The target was a RiboL-PSP-HEPN domain-containing protein from Paraburkholderia.

Target sequence: MSFDTDWWAHTEAPANPHRIFLDSYHHVGDILADHGGADGTSLINRMVFVQQFGALEAYLGDTLVKQVMADTGAVRKLLRSDRTLMTRSFGLADVLDEPDIVRREVKSYLKSLLYHRLDQASSLYQNVLDINIWPSPTVRAELFKAVAYRHDCVHRNGYDLEGTKLNIFTKGWVQNIADATKSVADCIEGQL

Starting minibinder: SNLAYLRVLSEEQLERMWRAYVDWENEDDEEKRAVKARKYSLLKLLAQEQYAEYKREEERRRRQ

Structure prediction before any mutation:
């Protein structure tokens, strides 16, 4: 699930994922203004970026689960289109013992996915909910680049493939990415 | 997740939290990963408590 979620302490999806996302987003500007580092190698700027990106991941996962579990039609679309779920089967005894087994499997599957895989998330939203998560091609391109920087940030200790320390995390850049994450959430909310 | 607590962390606290996050994200072993996730969650909880104390102190000063 999202790295911003205390998955050990809270197993239920939140009632209002959009509100939780907005609470995170609304602090970005103030934190950067009051405490942000001057250059793009700043640790606090990286932390704001990673945590705000994580807020988008949590929003995508929690919102998808909420919408699918509330709509039998969405469950059917998912079962008929998802490569993993299409081949899942149960015996009659399994269904008798647990009448909600299909819904449990769908919910568990959706919670198991990695929502920073934006191509996968985008496909799920489109195929299952008929929602285009992208407000524009520009936002899409910016967030795919941000995913790549997140990967280097986390898995290369803030260095790129060539061993050069990443210097992209300026206050302006981080704010721009936060705004892009909000525009995706807004775009989704407008289609719910 | 509310990011406000980042405002009250020292550079040393920020580095400790960042290292815990990175260690968790880079751990492939399921049991070890769960332990590291708890460490990161605990550090975040302590930071949130520190922020809550900061807010209480700020409120007390405003009433004076």
């Amino acid at each position: 699930m999202s790295f911003d979620t205390d998955w050990w302490a809270h197993t239920e999806a939140p009632a209002n994922p959009h509100r939780i996302f907005l609470d995170s987003y609304h602090h970005v500007g103030d934190i950067l203004a009051d405490h942000g580092g001057a250059d793009g190698t700043s640790l606090i700027n990286r932390m704001v970026f990673v945590q705000q990106f994580g807020a988008l991941e949590a929003y995508l996962g929690d919102t998808l689960v909420k919408q699918v579990m509330a709509d039998t039609g969405a469950v059917r679309k998912l079962l008929r289109s998802d490569r993993t779920l299409m081949t899942r089967s149960f015996g009659l005894a399994d269904v008798l013992d647990e009448p909600d087994i299909v819904r449990r499997e769908v919910k568990s599957y959706l919670k198991s996915l990695l929502y920073h895989r934006l191509d996968q998330a985008s496909s799920l939203y489109q195929n299952v909910l008929d929602i285009n998560i992208w407000p524009s091609p520009t936002v899409r391109a910016e967030l795919f680049k941000a995913v790549a920087y997140r990967h280097d940030c986390v898995h290369r200790n803030g260095y790129d493939l060539e061993g050069t320390k990443l210097n992209i995390f300026t206050k302006g850049w981080v704010q721009n990415i936060a705004d892009a994450t909000k525009s995706v959430a807004d775009c989704i909310e407008g289609q719910l | 997740s509310n990011l406000a607590y980042l405002r009250v962390l020292s550079e040393e606290q920020l580095e400790r939290m960042w290292r815990a996050y990175v260690d968790w994200e880079n751990e492939d072993d399921e049991e070890k990963r769960a332990v590291k996730a708890r460490k990161y969650s605990l550090l975040k909880l302590l930071a949130q408590e520190q922020y809550a104390e900061y807010k209480r102190e700020e409120e007390r000063r405003r009433r004076q």

Every structure and binding effect described here was computed rather than measured.

## Variant 1: Ala4Leu

The binder's Ala4, in helix 1, lay against target His27. Replacing it with leucine was predicted to be neutral, so the starting design remained the running best. Leu4 still touched His27, but binder Tyr5 lost its hydrogen bond to target Gln51, and binder Leu6 left target Met47 and Val48. Those losses may have offset new contacts between binder Leu3 and His27.

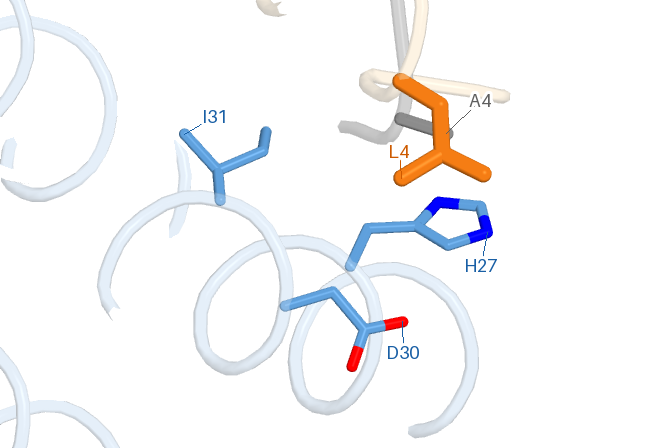
Ala4Leu is shown near target His27, Asp30 and Ile31, with the old side chain gray, the new one orange and target residues blue. In every panel, a dashed line is a polar contact in that particular model; the discussion ignores those that don't recur across predictions.

## Variant 2: Glu11Asn

Binder Glu11, in helix 2, only grazed target Leu43. With asparagine there, the modelled interaction got weaker, and the substitution was dropped. Asn11 made no lasting contact, and binder Leu14 lost touch with Leu43. A peripheral residue may therefore have helped position its hydrophobic neighbour.

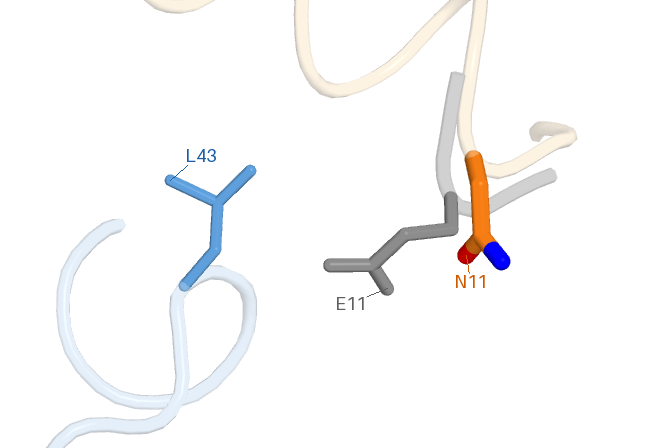
Glu11Asn is shown beside target Leu43.

## Variant 3: Leu14Phe

Leu14, in the binder's helix 2, nestled against target Leu43, Ile44 and Met47. Phenylalanine was predicted to destabilize the complex severely and was discarded. No reliable binding arrangement emerged. The rigid ring was probably too bulky for a spot that accommodated a branched aliphatic side chain.

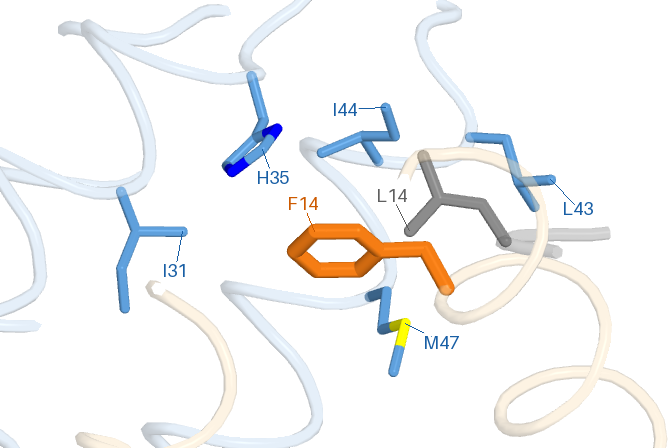
Leu14Phe is shown with target Ile31, His35, Leu43, Ile44 and Met47.

## Variant 4: Tyr5Phe and Ala37Arg

Binder Tyr5 hydrogen-bonded to target Gln51, while binder Ala37, in helix 3, brushed target Trp7 and Trp8. With Tyr5Phe and Ala37Arg together, predicted affinity fell sharply, and neither was kept. The binder could not be placed with confidence. The missing hydroxyl, a long charged side chain crowding the tryptophans, or both could have been responsible.

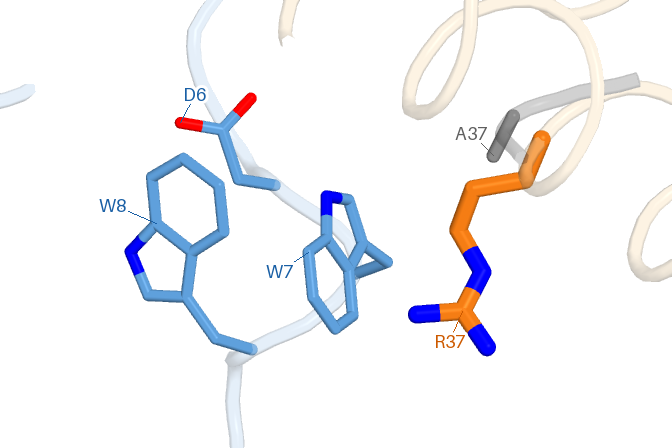
Ala37Arg is shown near target Asp6, Trp7 and Trp8.

## Variant 5: Arg7Lys and Tyr21Lys

In helix 1, binder Arg7 touched target Ile31 and His35 and formed a salt bridge with Asp34. In helix 2, binder Tyr21 contacted target Phe3, Val50 and Val154 and hydrogen-bonded to Arg150. Changing both to lysine had a strongly negative predicted effect, and the pair was rejected. The model gave no dependable complex. Lys21 would have put a positive charge among hydrophobic groups and near Arg150, a plausible cause, although Lys7 may have contributed.

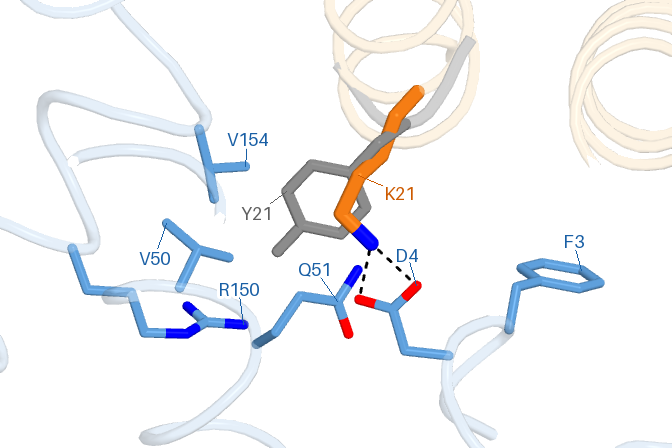
Tyr21Lys is shown with target Phe3, Asp4, Val50, Gln51, Arg150 and Val154.

## Variant 6: Leu3Asp and Glu15Gln

Binder Leu3, in helix 1, rested on target Gln51, and binder Glu15, in helix 2, on target Leu43. Combining Leu3Asp with Glu15Gln was predicted to be highly deleterious, leaving the running best unchanged. How this variant would sit was uncertain. Burying aspartate near target Ile31 and Val48 would likely be costly, but the two substitutions were not separated.

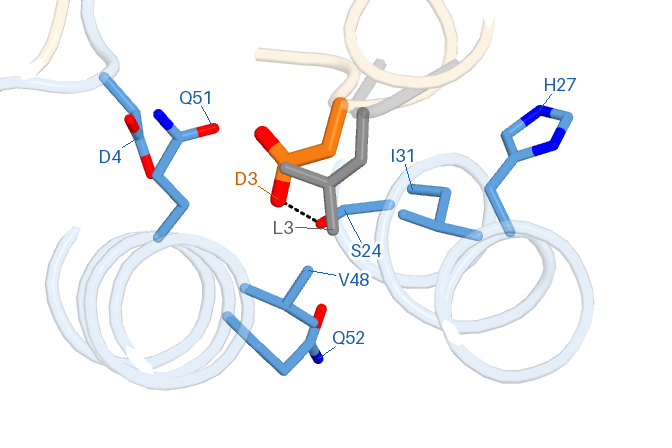
Leu3Asp is shown with target Asp4, Ser24, His27, Ile31, Val48, Gln51 and Gln52.

## Variant 7: Tyr21Ser

Here binder Tyr21, with its contacts to target Phe3, Val50, Val154 and Arg150, was replaced alone, by serine. Predicted affinity fell, so tyrosine stayed. Ser21 made no persistent contact, and binder Tyr40 lost its hydrogen bond to target Gln51. Serine was presumably too short to fill the ring's space or bring its hydroxyl to Arg150.

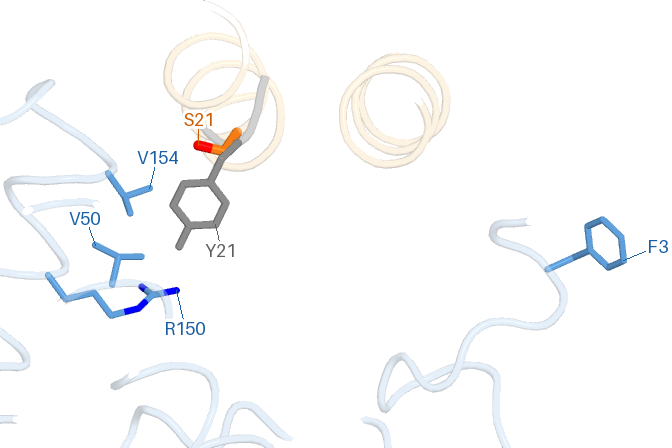
Tyr21Ser is shown with target Phe3, Val50, Arg150 and Val154.

## Variant 8: Arg38Asn

Arg38, in the binder's helix 3, made only glancing contact with target Trp8. Asparagine made the modelled interaction much weaker and was not retained. No trustworthy docked structure resulted. So faint a contact did not explain so large a loss, though asparagine's poor helix propensity may have mattered.

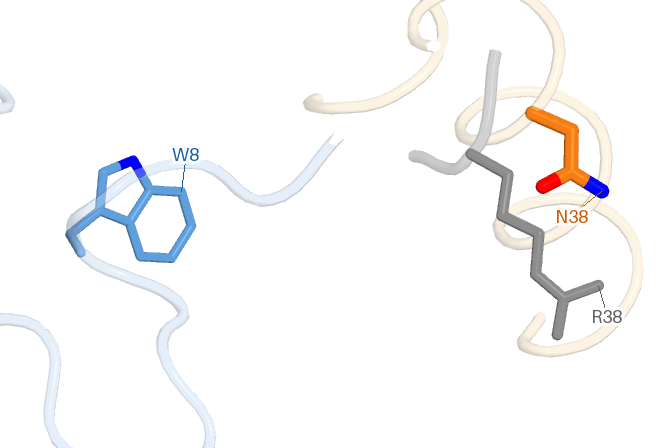
Arg38Asn is shown beside target Trp8.

## Variant 9: Leu3Ile

Binder Leu3, which leaned on target Gln51, was exchanged for its isomer isoleucine. This was predicted to stabilize the complex, and the variant became the running best. Ile3 kept Gln51 and also reached target Val28 and Ile31, while binder Trp18 gained contact with target Arg46. Branching closer to the backbone apparently fitted this hydrophobic surface better.

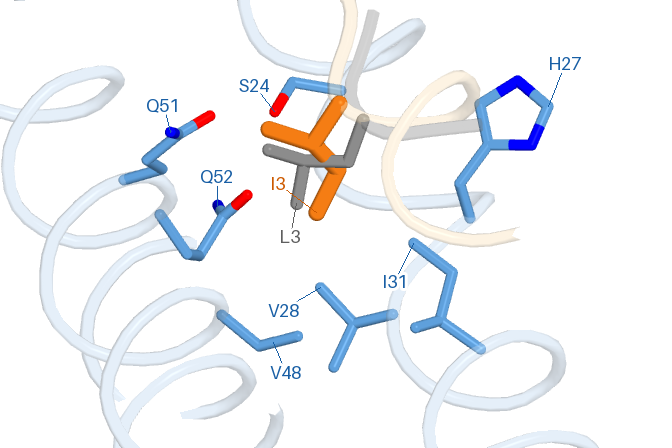
Leu3Ile is shown with target Ser24, His27, Val28, Ile31, Val48, Gln51 and Gln52.

## Variant 10: Ala4Leu and Leu46Glu

Binder Ala4 touched target His27, whereas binder Leu46, in helix 3, had no regular partner on the target. The predicted effect of Ala4Leu with Leu46Glu was positive, and both were carried forward. Leu4 now spanned His27 and Ile31, while Glu46 stayed clear of the target. As in variant 1, binder Tyr5 left target Gln51, and binder Leu6 left target Met47 and Val48. Because Ala4Leu alone had been predicted to be neutral, the gain could have reflected its pairing with Ile3, an indirect effect of Glu46, or both.

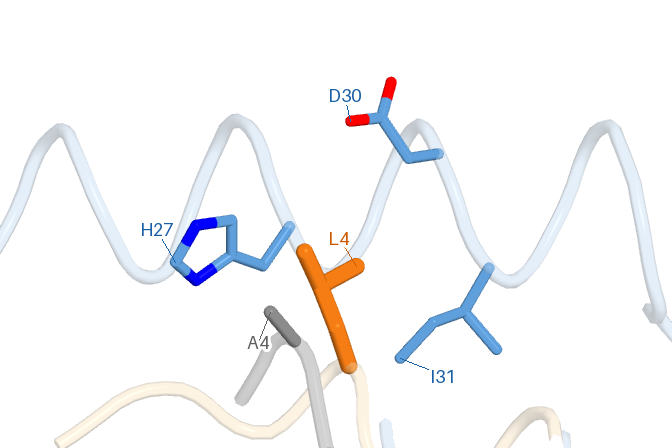
Ala4Leu is shown with target His27, Asp30 and Ile31.

## Variant 11: Arg7Gln

In the running best, binder Arg7 touched target Ile31 and His35 and hydrogen-bonded to His35. Glutamine left predicted affinity essentially unchanged and was not adopted. Gln7 preserved all these contacts, suggesting that the positive charge was dispensable in this background.

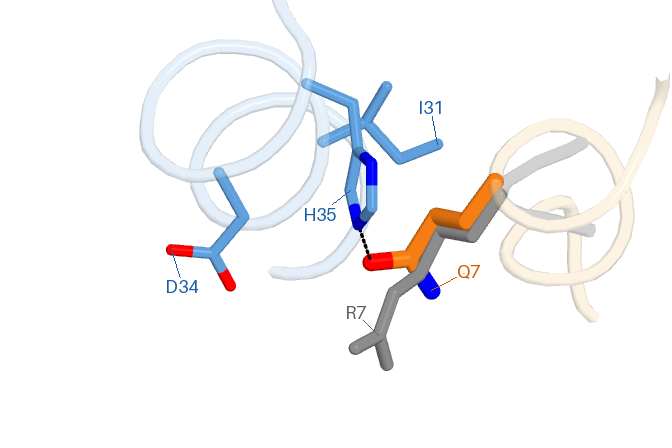
Arg7Gln is shown with target Ile31, Asp34 and His35.

## Variant 12: Arg7Met

The same binder arginine, lying against target Ile31 and His35, was next changed to methionine. Predicted affinity rose, making this the running best. Met7 retained both neighbours without the hydrogen bond. Elsewhere, binder Leu6 gained target Phe3 and Met47, and binder Glu25 gained target Met1, although binder Ile3 lost Ile31. A flexible nonpolar chain probably covered this patch at a lower desolvation cost than arginine or glutamine.

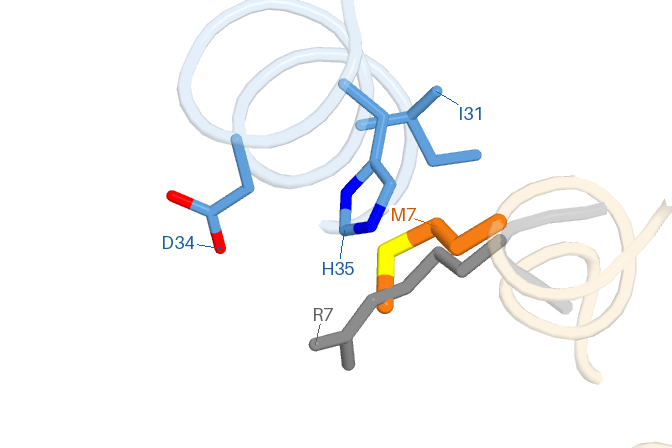
Arg7Met is shown with target Ile31, Asp34 and His35.

## Variant 13: Ser1Tyr and Met7Gln

Ser1, in the binder's N-terminal loop, hydrogen-bonded to target Asp4, and binder Met7 covered target Ile31 and His35. Together, Ser1Tyr and Met7Gln were predicted to be strongly deleterious, so both were set aside. The binder shifted, with Tyr1 merely skimming target Ile20, Ser24 and His27. Gln7 hydrogen-bonded to His35 but missed Ile31. Variants 11 and 12 suggested that giving up methionine explained part of the loss, and the bulky tyrosine may have added to it.

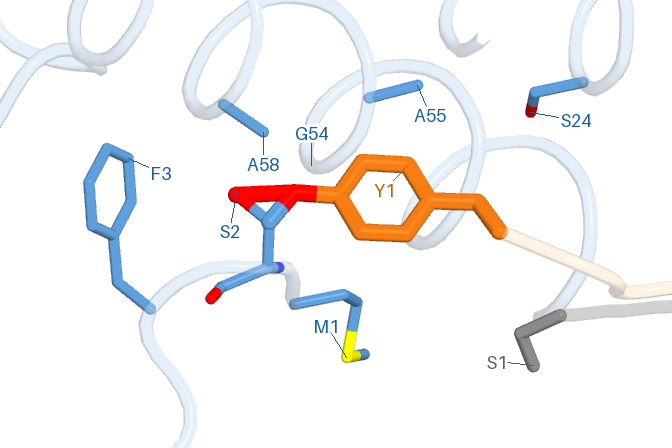
Ser1Tyr is shown with target Met1, Ser2, Phe3, Ser24, Gly54, Ala55 and Ala58.

## Variant 14: Glu53Ala

Binder Glu53, in helix 3, had no consistent contact with the target. Its replacement by alanine was predicted to be neutral, and the running best stood. Ala53 made no lasting contact either, which probably explained the tolerance.

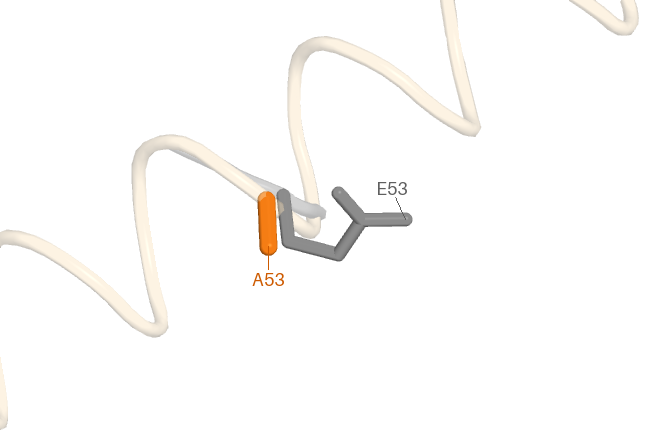
Glu53Ala is shown, with no target residue close enough to draw.

## Variant 15: Leu4Ala and Tyr5Phe

Binder Leu4 lay across target His27 and Ile31, and binder Tyr5 by now hydrogen-bonded to target Asp4. With Leu4Ala and Tyr5Phe, the modelled interaction got weaker, and neither was kept. The binder moved, leaving Ala4 on His27 alone and Phe5 just grazing target Gln51. Binder Ser1 also lost its bond to Asp4. Reduced hydrophobic coverage and the missing hydroxyl were both plausible causes.

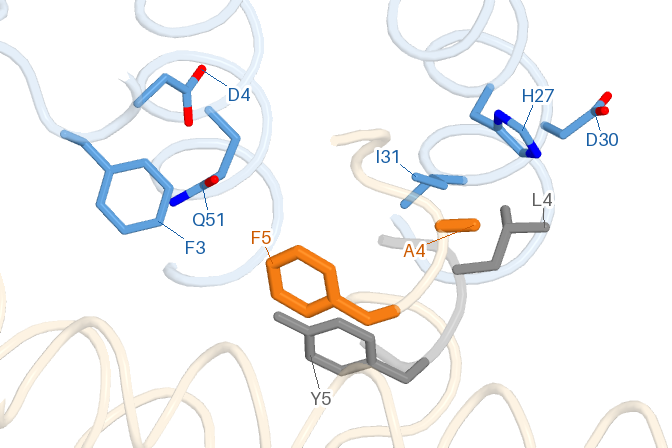
Leu4Ala and Tyr5Phe are shown with target Phe3, Asp4, His27, Asp30, Ile31 and Gln51.

## What the predictions favored

The best design overall was variant 12, carrying Leu3Ile, Ala4Leu, Arg7Met and Leu46Glu. Its modelled interaction was much stronger than that of the starting design, and its interface was predicted with confidence.

Final minibinder: SNILYLMVLSEEQLERMWRAYVDWENEDDEEKRAVKARKYSLLKLEAQEQYAEYKREEERRRRQ

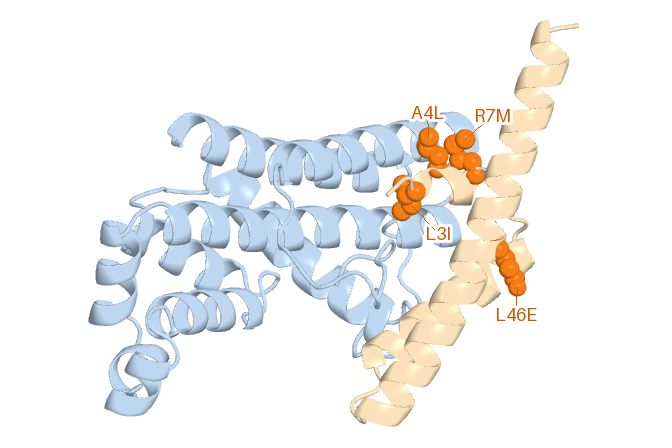
The whole final complex is shown with the target pale blue, the binder pale orange and the side chains that differ from the start as orange spheres.

The predictions favored well-fitted nonpolar side chains on binder helix 1: isoleucine at 3 near target Gln51, methionine at 7 against Ile31 and His35, and, less certainly, leucine at 4 over His27 and Ile31. On helix 2, they favored leucine at 14 against target Leu43, Ile44 and Met47, and tyrosine at 21 beside Phe3 and Val50. Binder Trp18, never varied, bridged those two patches.

Polar contacts bordered this core. Binder Ser1, Tyr5 and Lys44 engaged target Asp4, binder Glu25 paired with target Arg150, and binder Asn26 bonded to target Val154 and His155, though none was tested alone.

The predictions argued against an aromatic ring at binder position 14, a small residue at 21, and asparagine at 11 or 38, where slight contact did not mean freedom to substitute. Charges at 3, 21 or 37, tyrosine at 1 and phenylalanine at 5 also looked risky, but each was seen only alongside another substitution.